# Designing a minibinder against hydrogenase maturation factor HypA

The target is hydrogenase maturation factor HypA from Nitrosomonadales.

Target sequence: MTIRKEQAMHEMSLAEGVLQLIDEAGKREGFQRVTGVWLEIGKLAAVETEALRFCFDAVTRGSIAEGARLEILALPGQGWCMECAETVPMNESLDACPRCGGYQLQVTGGTEMRVKELEVE

Starting binder sequence: QVFRKLKEFDSEEEAEEYLSRKAKGRNSYVEILDYTDRNGNRWYIYLLEFEDEDGELVVYDAAIVKVQ

This is the structural model for those sequences.
């Protein structure tokens, strides 16, 4: 087992952002307990889901979402193919265009994260 | 997939021993995150990672320790 240096992670920042949205929703809607959280995360968002799960568990300690079930739903990726002049599916950032085999793709979708649903009491 | 809850330890040594046992001699890495919660408490989060078939690091388990 190799110990690595400390560093901030993308997943920690995402988890903190999700908790902020949950807190804001709780103030707006009047709930004080969240038992389930459903996130939609784009395939091209470069998020490692198991890291996100642990980060979420950490940041929600002592919050209204402590112990909440976390469900992560993948959203498909999309890119504009400059050679084909049309939008094609992309599952990874280095994918080739499925129509022409070229790599002149501009990402147009699948980099987002959003809270889809909260289960509250 | 198995949801694993973050396990808290009283010291960094105990967290490292737990994760070393979970690694079981496999080629593994630990990433340490420095996190300050909303009450101002500071924590280290240890992420145990293995390489998958493509050489990408995937988190398998974790531990958390309060920083004094």
């Amino acid at each position: 087992m190799t110990i690595r240096k400390e560093q901030a992670m993308h997943e920690m920042s995402l988890a903190e952002g999700v908790l902020q949205l949950i807190d804001e929703a709780g103030k707006r809607e009047g709930f004080q307990r969240v038992t389930g959280v459903w996130l939609e995360i784009g395939k091209l968002a470069a998020v490692e889901t198991e890291a996100l799960r642990f980060c979420f568990d950490a940041v929600t300690r002592g919050s209204i979402a402590e112990g909440a079930r976390l469900e992560i739903l993948a959203l498909p990726g999309q890119g504009w193919c400059m050679e084909c002049a049309e939008t094609v599916p992309m599952n990874e950032s280095l994918d080739a265009c499925p129509r022409c085999g070229g790599y002149q793709l501009q990402v147009t979708g699948g980099t987002e994260m959003r809270v889809k649903e909260l289960e509250v009491e | 997939q198995v949801f694993r809850k973050l396990k808290e330890f009283d010291s960094e040594e105990e967290a490292e021993e737990y994760l070393s046992r979970k690694a079981k001699g496999r080629n593994s890495y630990v990433e340490i995150l420095d996190y300050t919660d909303r009450n101002g408490n500071r924590w280290y989060i240890y992420l145990l990672e293995f390489e998958d078939e493509d050489g990408e690091l995937v988190v398998y388990d974790a531990a958390i320790v309060k920083v004094q």

All structures here are computed, and every statement about binding is a prediction from those models, not a measurement.

## Design 1: L6F

Binder L6 sits in a loop, resting against target F54, D57 and A58 and forming a backbone hydrogen bond to D57.

Phenylalanine here is expected to reduce affinity sharply, so the starting sequence remains the working design. The model finds no reliable binding arrangement, possibly because the rigid ring is too large to fit against this target helix.

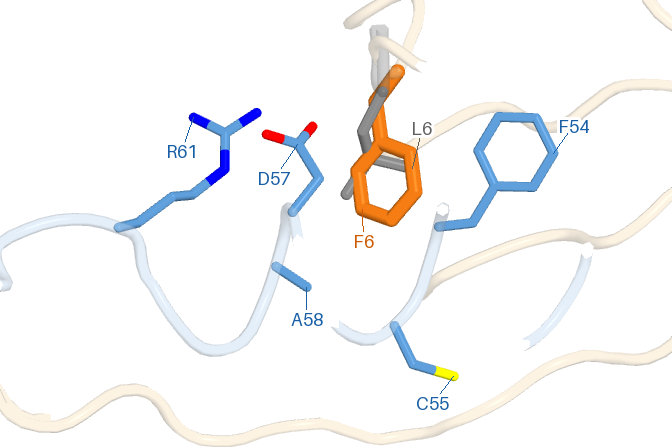
L6F, with the old side chain in gray, the new one in orange, and target F54, C55, D57, A58 and R61 in blue. Throughout, dashed lines are the polar contacts of just the one model drawn; the description keeps to bonds found in a majority of the models.

## Design 2: I32S, D34R and D61P

On binder strand 2, I32 contacts target I3, and D34 grazes target E6. On strand 4, D61 just reaches target F54.

The combination is expected to reduce affinity and is dropped. The binder shifts: S32 meets target E6 and pairs with the backbone of target Q7, while P61 lies against target F54. Binder L6 loses its hydrogen bond. Removing a hydrophobic side chain or putting proline in a strand could each be responsible.

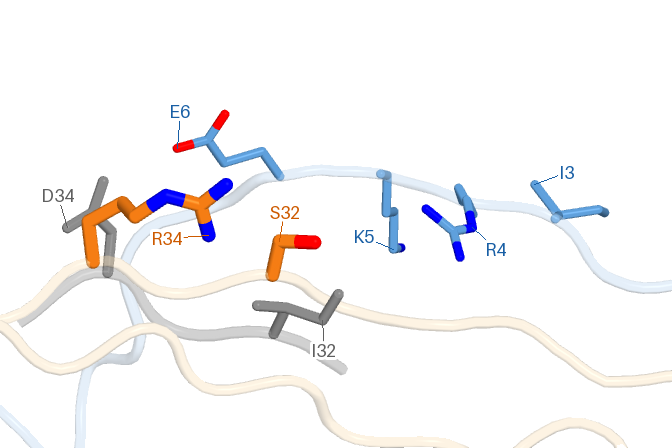
I32S and D34R beside target I3, R4, K5 and E6.

## Design 3: Y29F, I45V and A62G

Binder Y29, on strand 2, lies against target T2 and R4. I45, on strand 3, meets target A58, and A62, on strand 4, meets target F54.

Predicted affinity is about the same, and the working design stands. F29 keeps only target T2, V45 contacts target M12, and G62 scarcely reaches target F54. New salt bridges, from binder R4 to target E50 and binder K5 to target D57, may offset the lost packing.

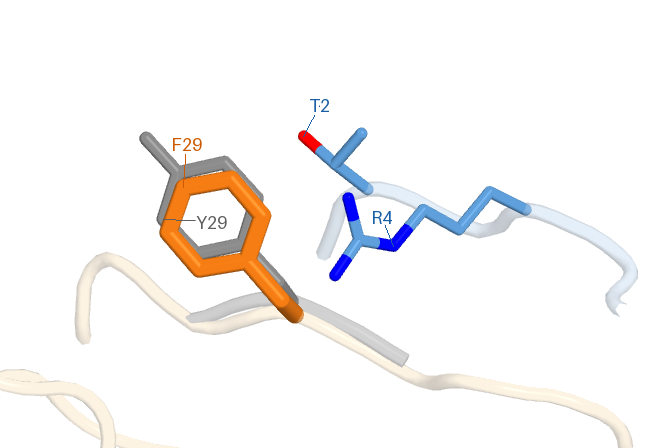
Y29F beside target T2 and R4.

## Design 4: D61S

This mutation removes a negative charge from binder strand 4, where D61 has only marginal contact with target F54.

It is expected to reduce affinity greatly and is discarded. No dependable complex emerges, and the faint original contact does not explain why.

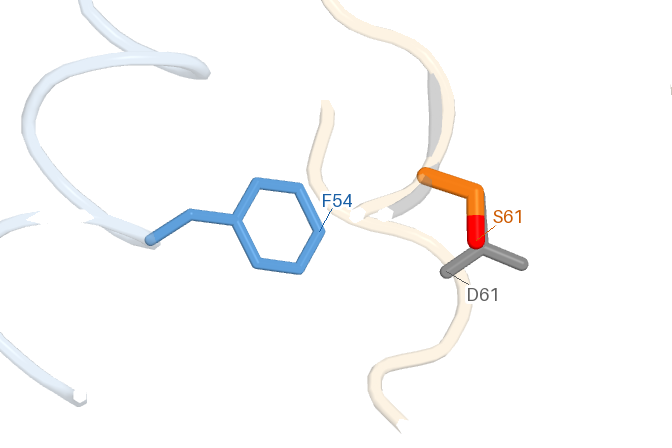
D61S, overlaid on the working design's pose, near target F54.

## Design 5: L6V

Valine shortens binder L6, the loop residue touching target F54, D57 and A58.

The mutation is expected to enhance affinity, and this becomes the working design. V6 keeps target F54, A58 and the backbone hydrogen bond to D57. Nearby, binder R4 gains a salt bridge to target E50 and replaces binder F3 against target R53, while binder K5 meets target D57. Given the result with phenylalanine, a smaller hydrophobic group probably lets the loop settle better against the helix.

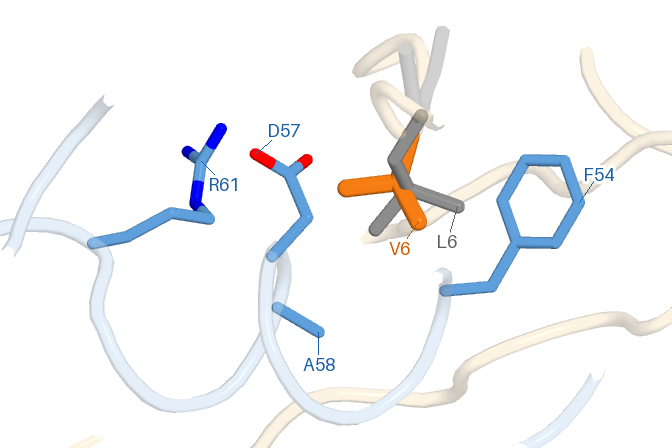
L6V beside target F54, D57, A58 and R61.

## Design 6: Y29H, L47M and V58T

In the working design, Y29 touches target T2, L47 on strand 3 brushes target F54, and V58 on strand 4 rests against target E48 and E50.

These mutations are expected to reduce affinity severely, and none is kept. The binder can no longer be placed with confidence. Greater polarity at positions 29 and 58 may weaken packing, though the effects cannot be separated.

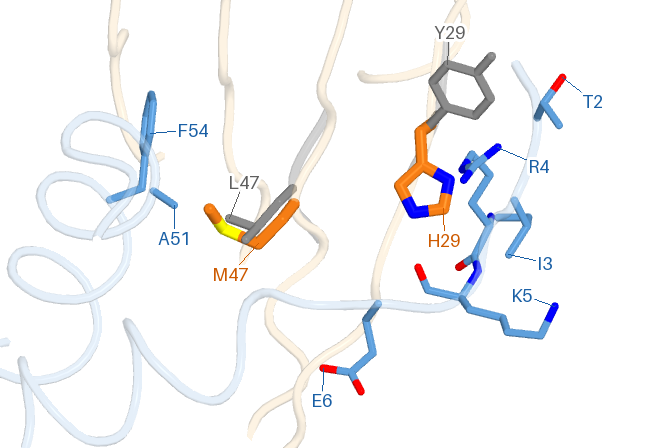
L47M and Y29H, overlaid on the working design's pose, with target T2 through E6, A51 and F54.

## Design 7: Y60E

Binder Y60, on strand 4, only skims target F54. Glutamate replaces its ring with a charged group.

Affinity is expected to change little, and the mutation is not adopted here. E60 is just as peripheral, although contacts lapse between binder V30 and target I3, and between binder I64 and target R61. The ring apparently contributes little.

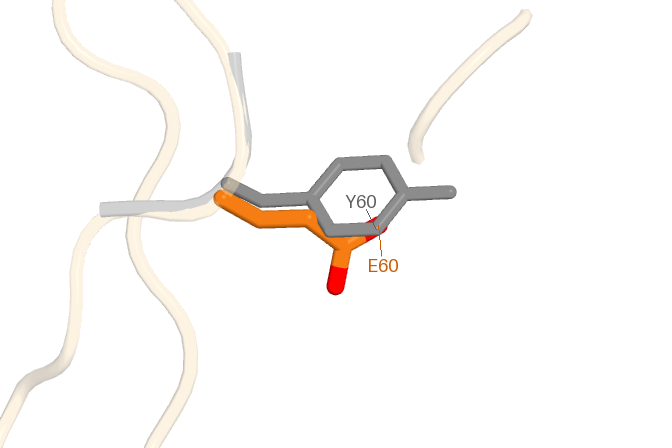
Y60E, with no target residue close enough to be drawn.

## Design 8: E31S, I45Y and V58N

Binder E31, on strand 2, contacts target E6. Binder I45 lies against target M12 and A58, and binder V58 against target E48 and E50.

A large loss of affinity is expected, so the working design is unchanged. The modelled placement is unreliable. Tyrosine may crowd the space by target M12, or polar asparagine may be a poor substitute for valine.

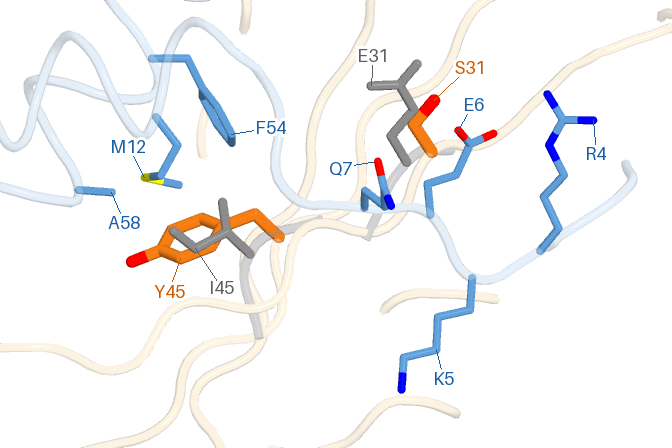
I45Y and E31S with target R4 through Q7, M12, F54 and A58.

## Design 9: R4H, V6Y and R38K

All three positions lie in binder loops. R4 forms a salt bridge with target E50 and touches target R53 and F54, V6 contacts target F54, D57 and A58, and R38 pairs with target D23.

The set is expected to reduce affinity markedly and is rejected. No convincing complex forms. As with L6F, an aromatic ring at position 6 is a likely cause, although changing either arginine could also cost a salt bridge.

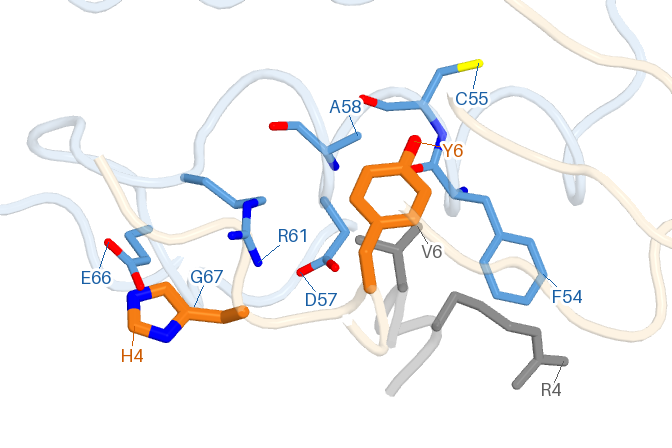
V6Y and R4H, overlaid on the working design's pose, near target residues including F54, D57, A58 and R61.

## Design 10: Y29L, I45V and L57I

Binder Y29 contacts target T2, and binder I45 contacts target M12 and A58. On strand 4, L57 hardly reaches target E48.

Predicted affinity falls steeply, and the design is set aside without a trustworthy pose. Since I45V is tolerated in design 3, suspicion falls on the other mutations, perhaps the loss of the ring at position 29.

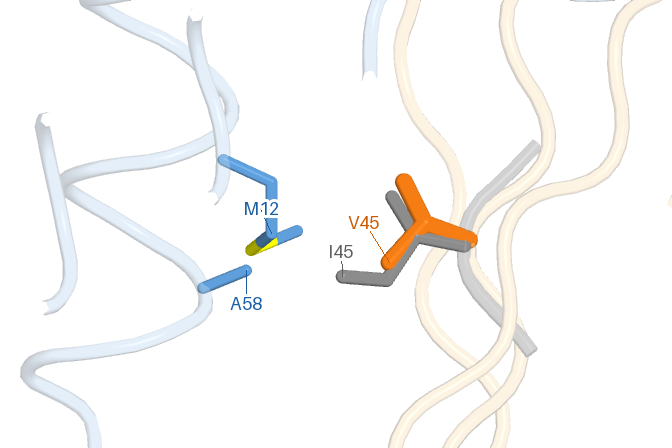
I45V, overlaid on the working design's pose, beside target M12 and A58.

## Design 11: K5E

This mutation reverses the charge of binder K5, a loop residue resting against target D57.

It is expected to reduce affinity drastically and is not retained. The model cannot settle on a binding arrangement. Repulsion between the new glutamate and acidic target D57 is the simplest interpretation.

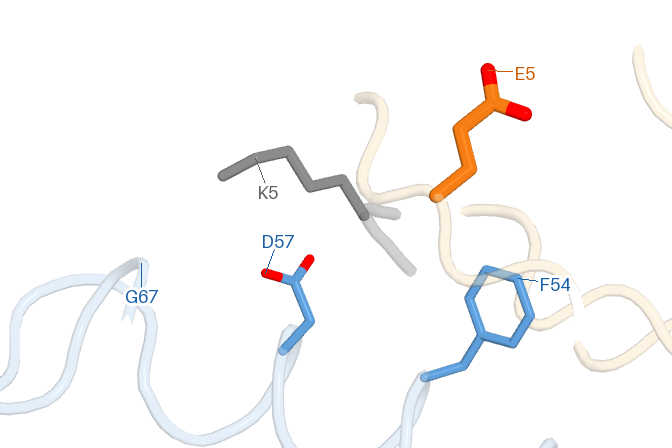
K5E, overlaid on the working design's pose, near target F54, D57 and G67.

## Design 12: F3N, L33I and I45V

Binder loop residue F3 touches target R69. On strand 2, L33 contacts target E6, M9 and M12, while on strand 3, I45 contacts target M12 and A58.

Together they are expected to enhance affinity, and all three enter the working design. I33 and V45 both rest on target M12, N3 grazes target F54, and binder R38 gains target L19. Branching near the backbone may help I33 stabilize its strand, but no mutation can be credited alone.

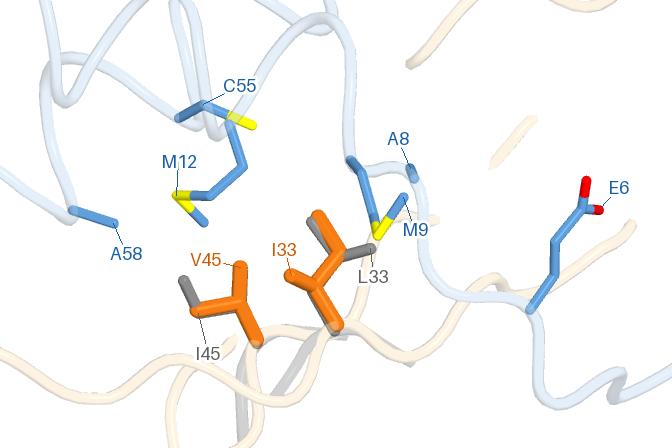
L33I and I45V with target E6, A8, M9, M12, C55 and A58.

## Design 13: S20V, R26Y and Y35L

S20, in the binder's helix, contacts target M1, which binder loop residue R26 only brushes. Y35, on strand 2, lies against target M12, E16 and V59.

This design is expected to reduce affinity substantially and is abandoned. V20 and Y26 make no lasting target contact. L35 keeps target M12 and V59 but trades E16 for A58, which binder V6 loses. Tyrosine's length and polar tip may suit this site better, though the other mutations could also matter.

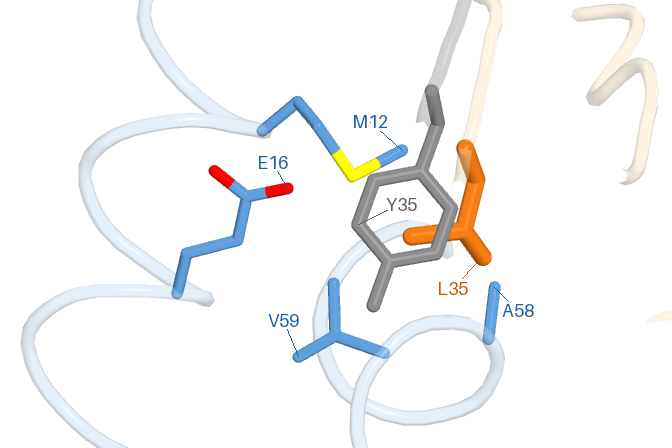
Y35L beside target M12, E16, A58 and V59.

## Design 14: N3V, E8D and I33L

Binder N3 lightly touches target F54. E8, on strand 1, forms a salt bridge with target R61, and binder I33 contacts target M12.

Affinity is expected to drop sharply, so the working design stays. D8 keeps the salt bridge and L33 adds target M9, but V3 has no stable contact. Binder V6 loses target A58, and binder I64 loses target R61. The shorter aspartate may preserve its bridge at the expense of neighbouring packing, a possibility not tested alone.

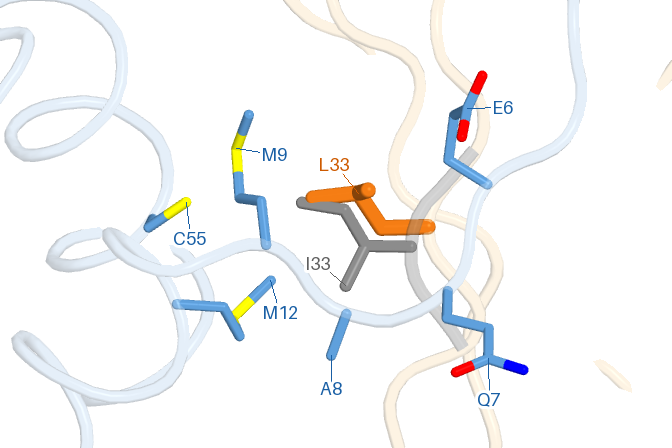
I33L with target E6 through M9, M12 and C55.

## Design 15: S20E, V59A and Y60E

Binder S20 touches target M1. On strand 4, V59 contacts target E50, A51 and F54 and makes a backbone hydrogen bond to target E48, while binder Y60 skims target F54.

The combination is expected to enhance affinity and becomes the working design. A59 keeps valine's contacts, whereas E20 and E60 scarcely meet the target. Binder I32 gains a backbone hydrogen bond with target E6, binder L47 engages target F54, and binder V58 engages target E48. Y60E alone makes little difference in design 7, suggesting that S20E or a closer fit from the small alanine helps.

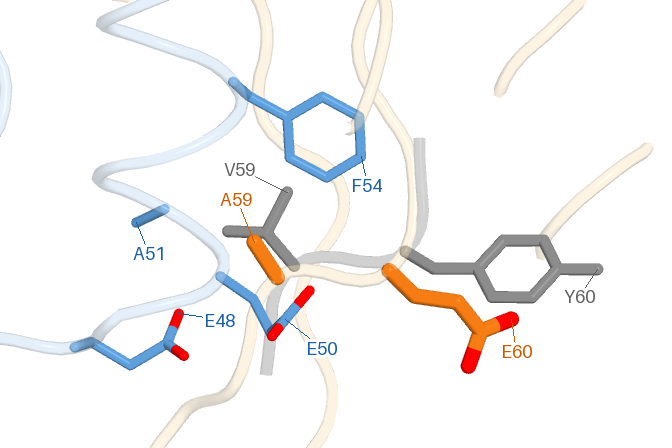
V59A and Y60E beside target E48, E50, A51 and F54.

## Design 16: N39K, E49F and I64M

Binder loop residue N39 has no persistent target contact. E49, on strand 3, just reaches target M9, and I64, on strand 4, rests against target R61.

Predicted affinity holds about level, and the mutations are left out. K39 remains unengaged, F49 contacts target M9 and A51, and M64 adds target A58. Binder V6 gains a backbone hydrogen bond to target R61 but loses target A58, and binder K5 loses target D57. These gains and losses may cancel.

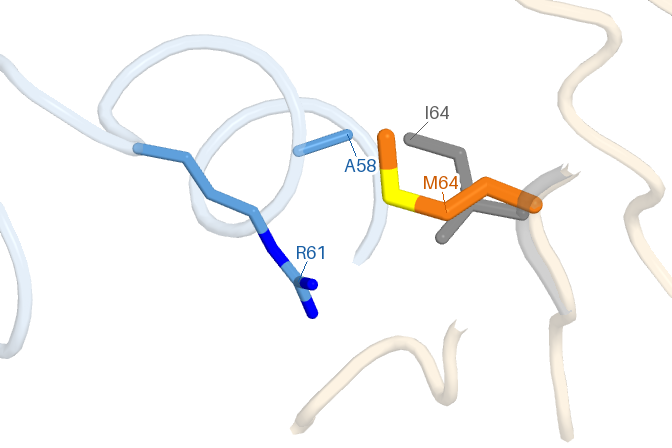
I64M beside target A58 and R61.

## Design 17: E49F

Here only binder E49, at the edge of target M9, is mutated.

Affinity is expected to stay about the same, and the working design is retained. The ring again contacts target M9 and A51, so additional hydrophobic contact need not improve the prediction.

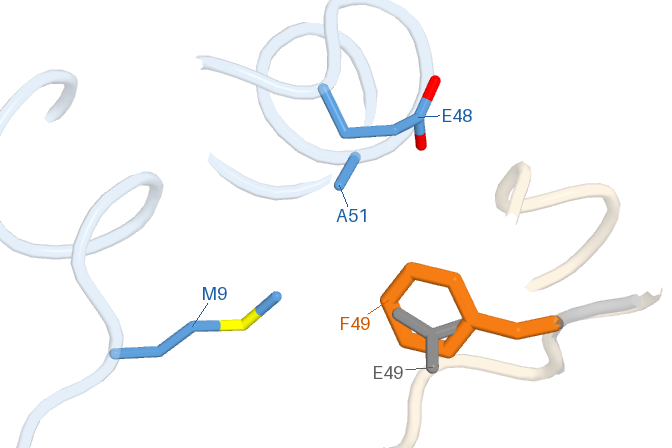
E49F beside target M9, E48 and A51.

## The resulting design

Design 15 is the best overall, carrying F3N, L6V, S20E, L33I, I45V, V59A and Y60E. Its interface is modelled with confidence, and its predicted affinity is far above that of the start.

Final binder sequence: QVNRKVKEFDSEEEAEEYLERKAKGRNSYVEIIDYTDRNGNRWYVYLLEFEDEDGELVAEDAAIVKVQ

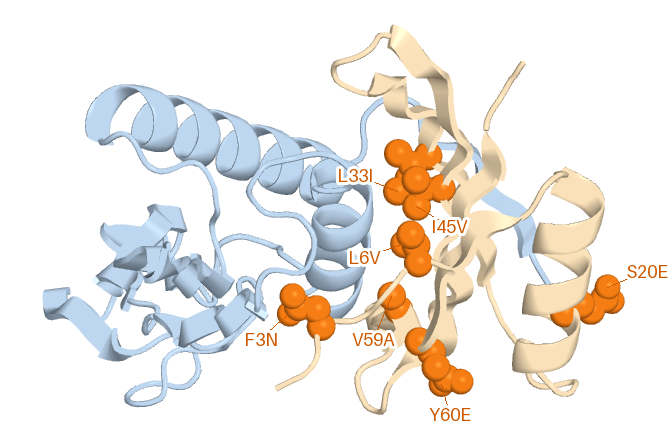
The final complex, with the target in pale blue, the binder in pale orange, and side chains that differ from the start as orange spheres.

## What HypA wants from a binder

The predictions favor backbone pairing between binder residues 28 to 34 and target T2, R4 and E6, supported by hydrophobic V30 and I32. Alongside this pairing, binder I33, Y35 and V45 cover target M12.

Around target F54, the predictions favor small hydrophobic side chains, as in binder V6, A59 and A62. The evidence is clearest at position 6, where valine outperforms leucine and phenylalanine fares far worse. Complementary charges border this patch and the rest of the interface: binder R4, K5 and R38 face target E50, D57 and D23, respectively, and binder E8 faces target R61.

Single mutations argue against an aromatic ring at binder position 6, an acid at 5 and serine at 61. Less certainly, combined mutations caution against polar residues at 58, tyrosine at 45, histidine or leucine at 29, and shortening E8 or Y35.